Interviewer: The target is holo-[acyl-carrier-protein] synthase from Eubacteriales: MLYTGIDLTEIDRIRRAARNPRFVTRVFSAEEQAYFAGQKDPFPSMAACFAAKEAFSKALGTGVRGFKLAEVSVVHDAFGAPRLRLSGAAAQRAEERGILELSLSLTHTDALAAAVVVAIGRPGLQEGV

The starting binder is a nanobody: QVQLQESGGGLVQPGGSLRLSCAASGRISDDYNISWFRQAPGKEREFVAVAHKGTGLTFYADSVQGRFTVSRDDAKNTVYLQMNSLKPEDTAVYYCAIAVMRGGRGIYDYWGQGTQVTVSA

Structure prediction before any mutation:
């Protein structure tokens, strides 16, 4: 079973929201925050990570319900490719949906960040409908 | 070449406060950010806090949110970590570090020697 979610996030929206430090702490994991700290201009990456969390929520079909956004963390592998790492209630929701694998792609322009989440769930029983 | 020197560590009782400083010297030619990390005995080094230079953003690990305050003095190339309501779990060597951009990513290549913070009853 394939699940998909996509989100577009305005970078200026994130710039404005980040004026409140509680937004940053509530939305972003410590790993994400360490990543942003190393960037000259963190807002495009912050917007992309926010879009990834929203896209994940859409892929599960529930919106942002019953888990914290920081529990859906964007991490980077040794080659710099982005991945989702789930914890807490977010991981539990993915397990309840039977999610086996998650894939993430990110991009941005000067104004917008975009995230696509594709999830593979357990094969369902099909009754020839 | 850049050098980082932490100071202000010590022994403190639970509930106490300390203020750490990190002074940077040498060639700092770009918008580098000085971040705070800590390493407790037998644990991996973990991110604590940063005051982002260009944007004014502050980032904190969940474990220190509301108790620690990070700040910077750009004229002195110095960052500060005000640690309040200290707990035994805060016992660690505290480091400052500078991220250097490599291939569009920040990598922490420059580290100070560290300053010991011990919170003990």
């Amino acid at each position: 079973m394939l699940y998909t979610g996509i989100d577009l996030t305005e970078i200026d929206r994130i710039r404005r929201a980040a004026r409140n430090p509680r937004f940053v702490t509530r939305v972003f994991s410590a790993e994400e925050q360490a990543y942003f700290a190393g960037q000259k201009d963190p807002f495009p990456s912050m917007a992309a990570c926010f879009a990834a969390k929203e896209a994940f929520s859409k892929a599960l079909g529930t919106g942002v319900r019953g888990f914290k956004l920081a529990e859906v963390s964007v991490v980077h592998d040794a080659f710099g490719a982005p991945r989702l790492r789930l914890s807490g209630a977010a991981a539990q929701r993915a397990e309840e949906r039977g999610i086996l694998e998650l894939s993430l792609s990110l991009t941005h322009t000067d104004a917008l960040a975009a995230a696509v989440v594709v999830a593979i769930g357990r094969p369902g029983l099909q009754e020839g409908v | 070449q850049v050098q980082l020197q932490e100071s202000g560590g010590g022994l403190v009782q639970p509930g106490g406060s300390l203020r750490l400083s990190c002074a940077a010297s040498g060639r700092i030619s770009d918008d580098y950010n000085i971040s705070w990390f800590r390493q407790a005995p037998g644990k991996e080094r973990e991110f604590v806090a940063v005051a982002h230079k260009g944007t004014g953003l502050t980032f904190y690990a969940d474990s220190v949110q509301g108790r620690f305050t990070v700040s910077r003095d750009d004229a002195k190339n110095t960052v500060y970590l005000q640690m309040n309501s200290l707990k035994p779990e805060d016992t660690a060597v505290y480091y400052c570090a500078i991220a250097v951009m490599r291939g569009g990513r920040g990598i922490y290549d420059y580290w100070g020697q560290g300053t010991q913070v011990t919170v003990s009853a």

Where do they meet?

Designer: Mainly on the target's helix from Gln33 to Gly38 and the following loop, flanked by Ala18, Val24, Phe43, Met46 and the turn around Gly80. Numbering is sequential along each chain, with no antibody scheme. Every structure and outcome here is computed, and none is measured.

Interviewer: In the first round, does the binder substitution L57Y damage the interface?

Designer: No, predicted binding improves greatly, making this the current lead. In CDR2, Leu57 touches target Ala18, Phe43 and Met46. Tyrosine gives up Met46 but adds a hydrogen bond to Ala18's backbone, while binder Asn33 and Tyr108 gain backbone bonds too. A ring with a polar tip seems to suit this spot.

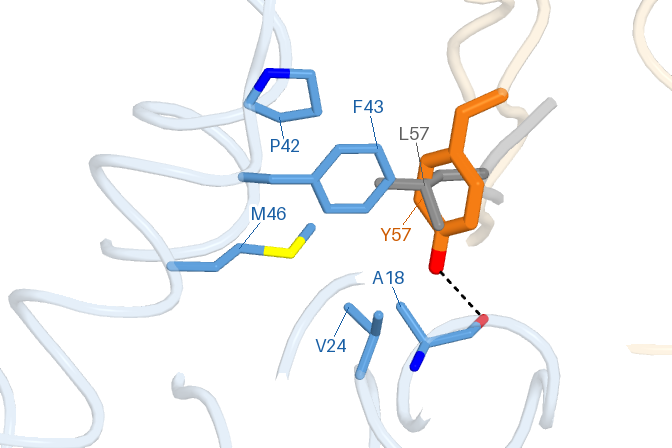
L57Y near target Ala18, Phe43 and Met46, with the old side chain gray, the new orange and target residues blue. In every panel, a dashed line is a polar contact in that particular model; the text counts only contacts that most of the models share.

Interviewer: Would Y57L + M101I help or hurt?

Designer: Hurt badly, by prediction. All those new bonds disappear, and in CDR3, Ile101 keeps only target Gln39, whereas methionine also reaches Tyr35 and Gly38. Both substitutions may contribute.

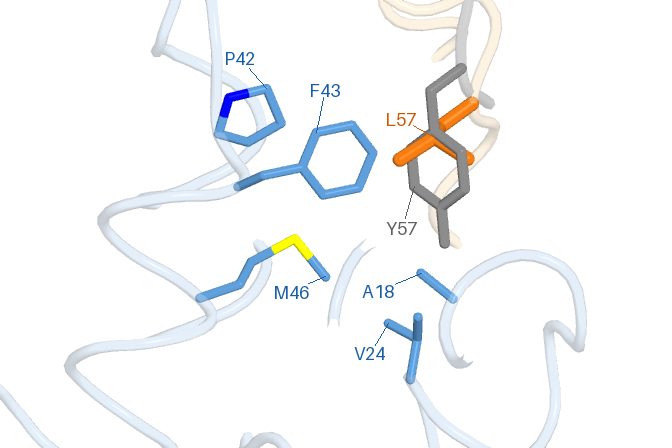
Y57L near target Ala18, Val24 and Phe43.

Interviewer: True or false: F59N binds about as well as the current lead.

Designer: True in the model, and the lead stays. Phe59 in CDR2 lies against target Val24, Gln33, Phe36, Ala37 and Met46. Asparagine trades all that for a hydrogen bond to Gln33, which perhaps compensates.

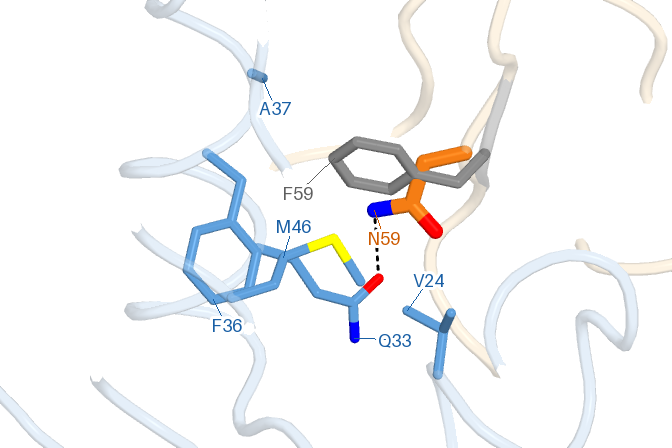
F59N near target Val24, Gln33 and Phe36.

Interviewer: Does G104Y gain affinity?

Designer: No, predicted affinity falls sharply. Gly104 in CDR3 has no steady contact, and tyrosine reaches target Gly80. That doesn't explain the loss; the loop may need glycine's flexibility.

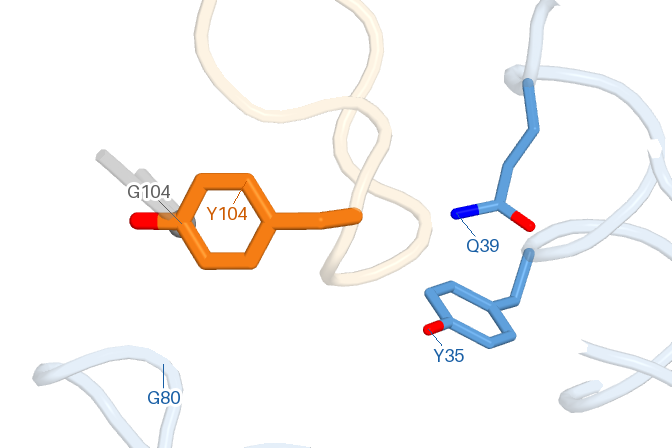
G104Y near target Tyr35 and Gly80, with the old binder laid onto the new pose.

Interviewer: Is G54S + F59Q damaging?

Designer: No, binding likely benefits, and this becomes the current lead. In CDR2, Ser54 meets target Lys40, where glycine has no steady partner. Gln59 sheds most of the ring's packing but touches target Ala37 and bonds to Gln33's backbone. Neither can be credited alone.

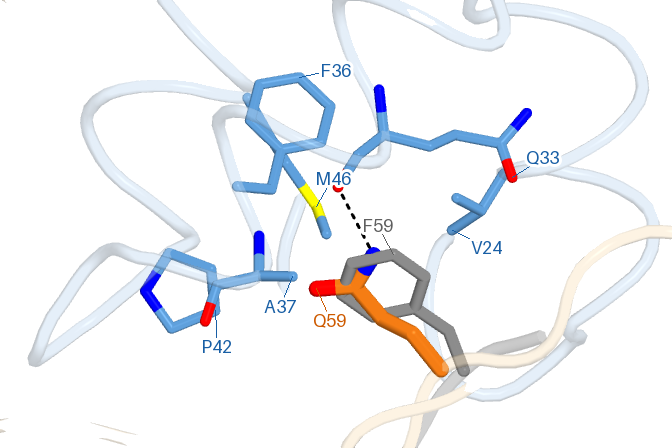
F59Q near target Gln33, Phe36 and Ala37.

Interviewer: Does A99L help or hurt?

Designer: It is predicted to hurt. Ala99 in CDR3 rests on target Gly38, and leucine adds Tyr35. But binder Asp31 loses target Lys40, and binder Arg105 loses Ala78 and Gly80, so the bulk may displace neighbouring loops.

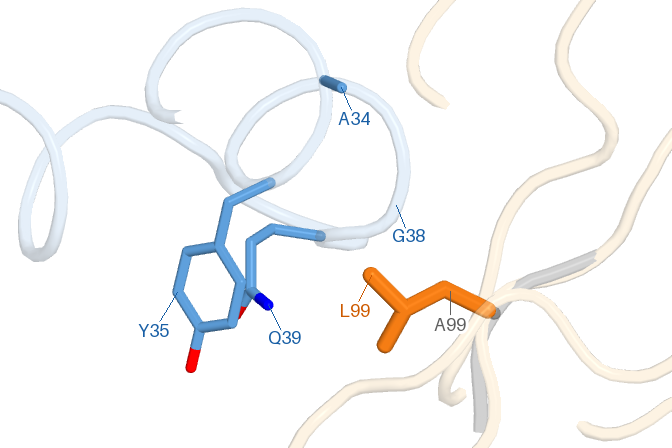
A99L near target Tyr35 and Gly38.

Interviewer: Suppose I claim that R105H + Y108L matches the current lead.

Designer: False; modelled binding is far worse. Both sit in CDR3. Arg105 bonds to the target's Ala78 backbone and touches Gly80, while histidine merely rests against Ala78. Leucine, having no hydroxyl, loses Tyr108's bonds to the backbone of target Ala34 and Gly38.

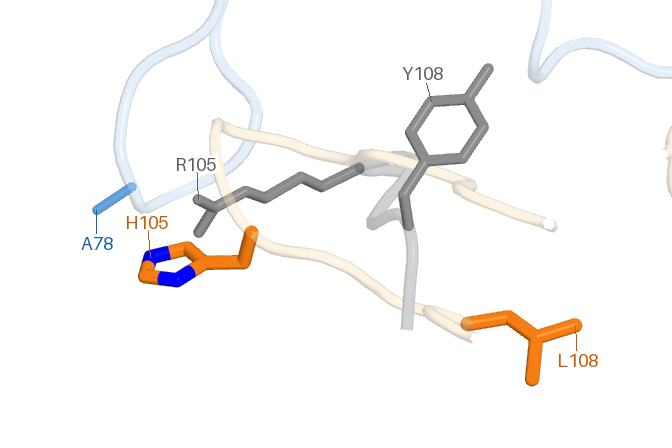
R105H + Y108L with target Ala78, the old binder laid onto the new pose.

Interviewer: Does affinity rise with Q59F + G106V?

Designer: Yes, predicted affinity improves, and both carry forward. Phe59 trades glutamine's hydrogen bond for its former broad, largely hydrophobic patch. In CDR3, Gly106 only grazes target Tyr35, whereas valine nestles against Tyr35 and Gly38. Binder His52 also gains a bond to target Phe36's backbone. The gain belongs to the pair.

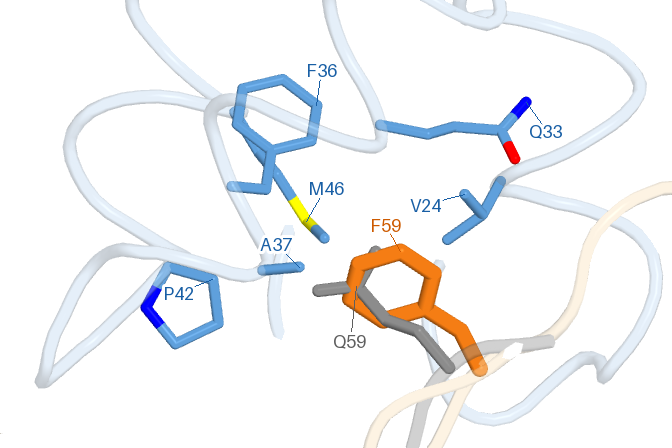
Q59F near target Val24, Phe36 and Met46.

Interviewer: Would G104S + R105Y harm the interface?

Designer: Yes, binding likely suffers greatly. Ser104 keeps glycine's backbone bond to target Tyr35 and adds one to Gly80. Tyr105 still touches target Ala78 and Gly80 but lacks arginine's hydrogen bond. Losing that bond, the charge or glycine's flexibility could be responsible.

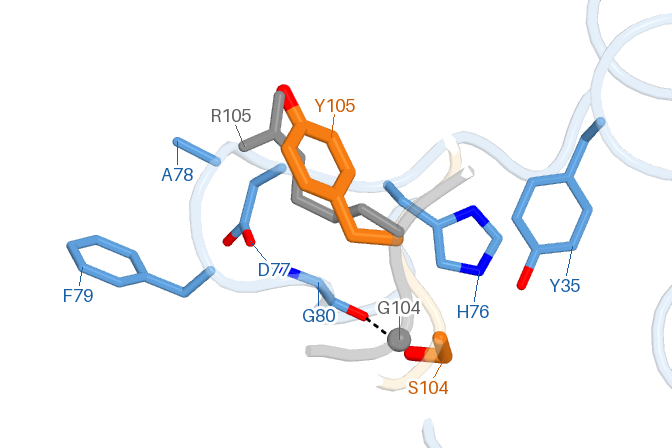
G104S + R105Y near target Tyr35, Ala78 and Gly80.

Interviewer: Is Y57F + F59L a help or a hindrance?

Designer: A hindrance, the model says. Phe57 reaches target Pro42 and Met46 but loses Val24 and cannot bond to Ala18. The smaller Leu59 keeps only target Val24 and Gln33. Either loss could matter.

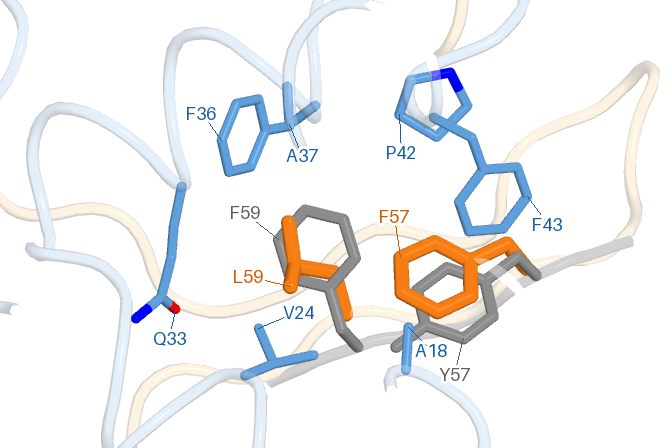
Y57F + F59L near target Ala18, Val24 and Phe43.

Interviewer: N33D + T55G binds about like the current lead: true or false?

Designer: False; it is predicted to be far worse. In the lead, Asn33 of CDR1 bonds to the backbone of target Ala37 and Gln39, and Thr55 of CDR2 touches Asp41. The variant has no reliable pose, so its contacts are unknown.

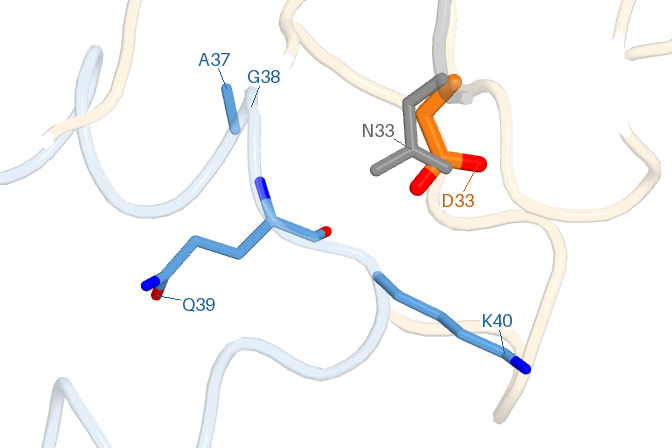
N33D near target Ala37 and Gln39, with the variant laid onto the earlier design's pose.

Interviewer: Is N33D + S35G a gain in affinity?

Designer: No, a large predicted loss, again with an uncertain pose. Binder Ser35 only brushes target Ala37, so suspicion falls on the shared N33D: aspartate cannot donate hydrogen bonds to backbone carbonyls as asparagine can. Neither round isolates it, though.

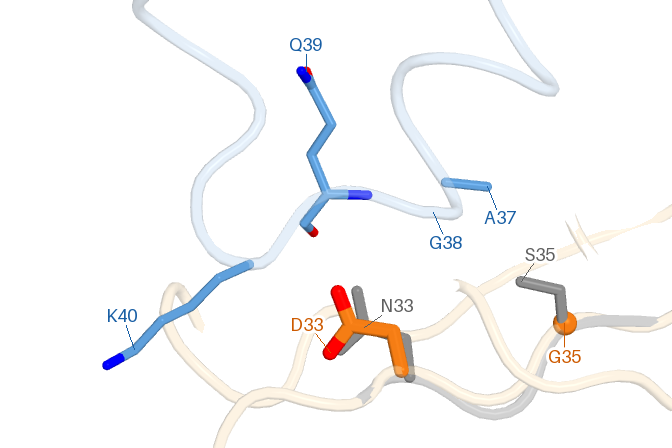
N33D + S35G near target Ala37 and Gln39, with the variant laid onto the earlier design's pose.

Interviewer: Does S54F + V106I weaken the interface?

Designer: No, binding likely holds, and the lead stays. Phe54 still touches target Lys40 but loses the backbone bond serine now makes there. Ile106 keeps valine's contacts and adds target Gln39. The effects may cancel, or both be small.

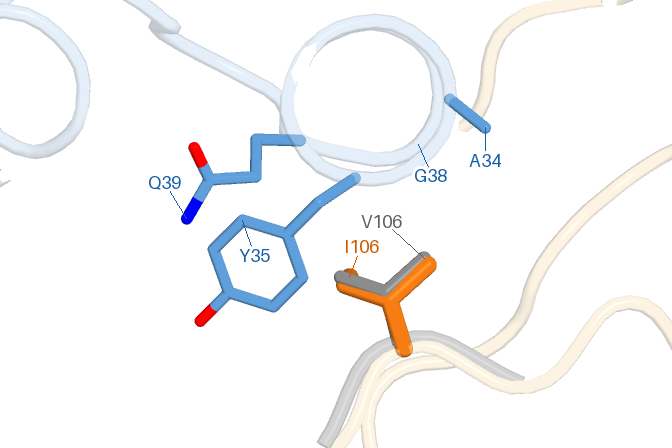
V106I near target Tyr35, Gly38 and Gln39.

Interviewer: Which way does D31L move binding?

Designer: Down, in the prediction. Asp31 in CDR1 forms a salt bridge with target Lys40. Uncharged leucine finds no steady contact, which suggests the charge pairing matters.

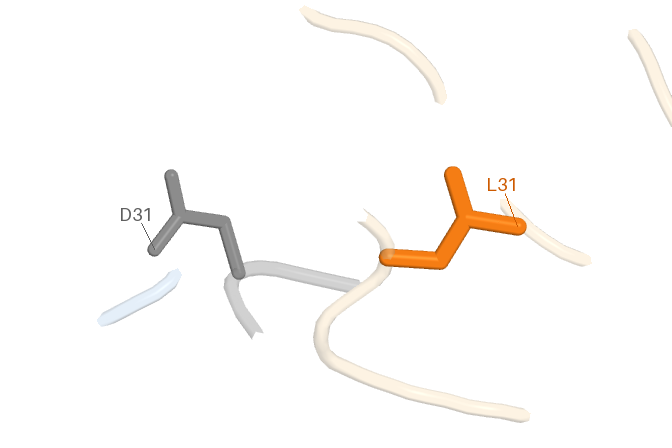
D31L, with the old binder laid onto the new pose and no target residue close enough to draw.

Interviewer: Is it true that Y108A binds about as well as the current lead?

Designer: No, computed binding is far worse. Alanine loses tyrosine's packing against target Ala34 and its bonds to the Ala34 and Gly38 backbone. Contacts of binder Thr55 and Phe59 shift too, so Tyr108 probably anchors the pose.

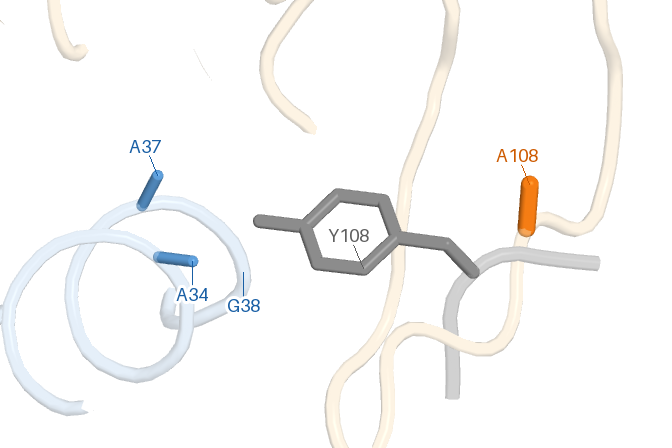
Y108A near target Ala34, Ala37 and Gly38.

Interviewer: Does F59T + V106I increase affinity?

Designer: No, predicted affinity drops steeply. Ile106 again adds target Gln39, but Thr59 abandons the ring's patch and hardly reaches Val24. Binder His52 also loses its bond to target Phe36. Isoleucine is tolerated alongside S54F, so threonine is the likelier cause: it neither packs like phenylalanine nor bonds to target Gln33 like the amides.

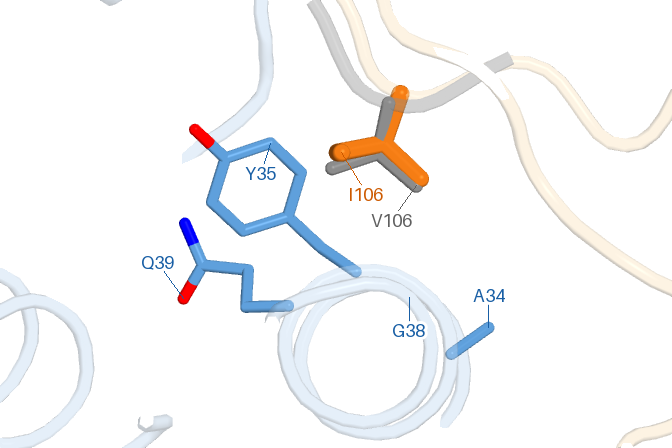
V106I near target Ala34, Tyr35 and Gly38.

Interviewer: Which design comes out best?

Designer: The one with G54S + L57Y + G106V, predicted to bind far better than the start, with a confidently modelled interface: QVQLQESGGGLVQPGGSLRLSCAASGRISDDYNISWFRQAPGKEREFVAVAHKSTGYTFYADSVQGRFTVSRDDAKNTVYLQMNSLKPEDTAVYYCAIAVMRGGRVIYDYWGQGTQVTVSA

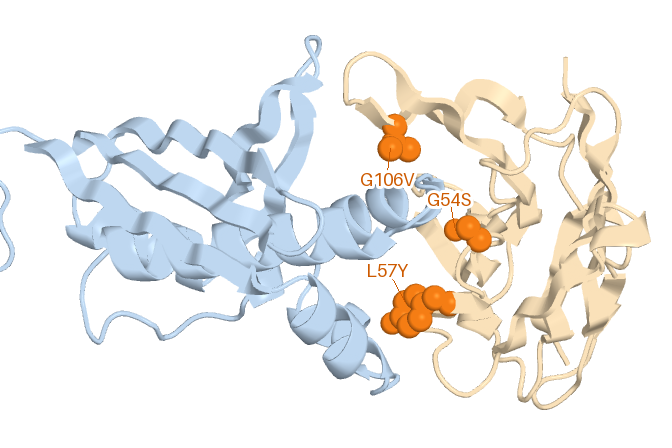
The final complex, target pale blue and binder pale orange, with side chains that differ from the start as orange spheres.

Interviewer: What does this target want from a binder?

Designer: The predictions favor hydrogen bonds to its exposed backbone, with packing around them. Binder Asn33, His52 and Tyr108 hold the backbone between target Ala34 and Gln39, Tyr57 reaches Ala18, and Arg105 reaches Ala78. Binder Asp31 supplies a negative charge for target Lys40, with Ser54 alongside.

At binder position 59, phenylalanine covers the hydrophobic patch, though an amide bonding to target Gln33 can serve. Valine, or perhaps isoleucine, suits 106. The predictions argue against bulk at binder positions 99 and 104 and against removing Asp31 or Tyr108. Less certainly, since they come in pairs, they disfavor aspartate at 33, leucine or threonine at 59, and replacing Arg105.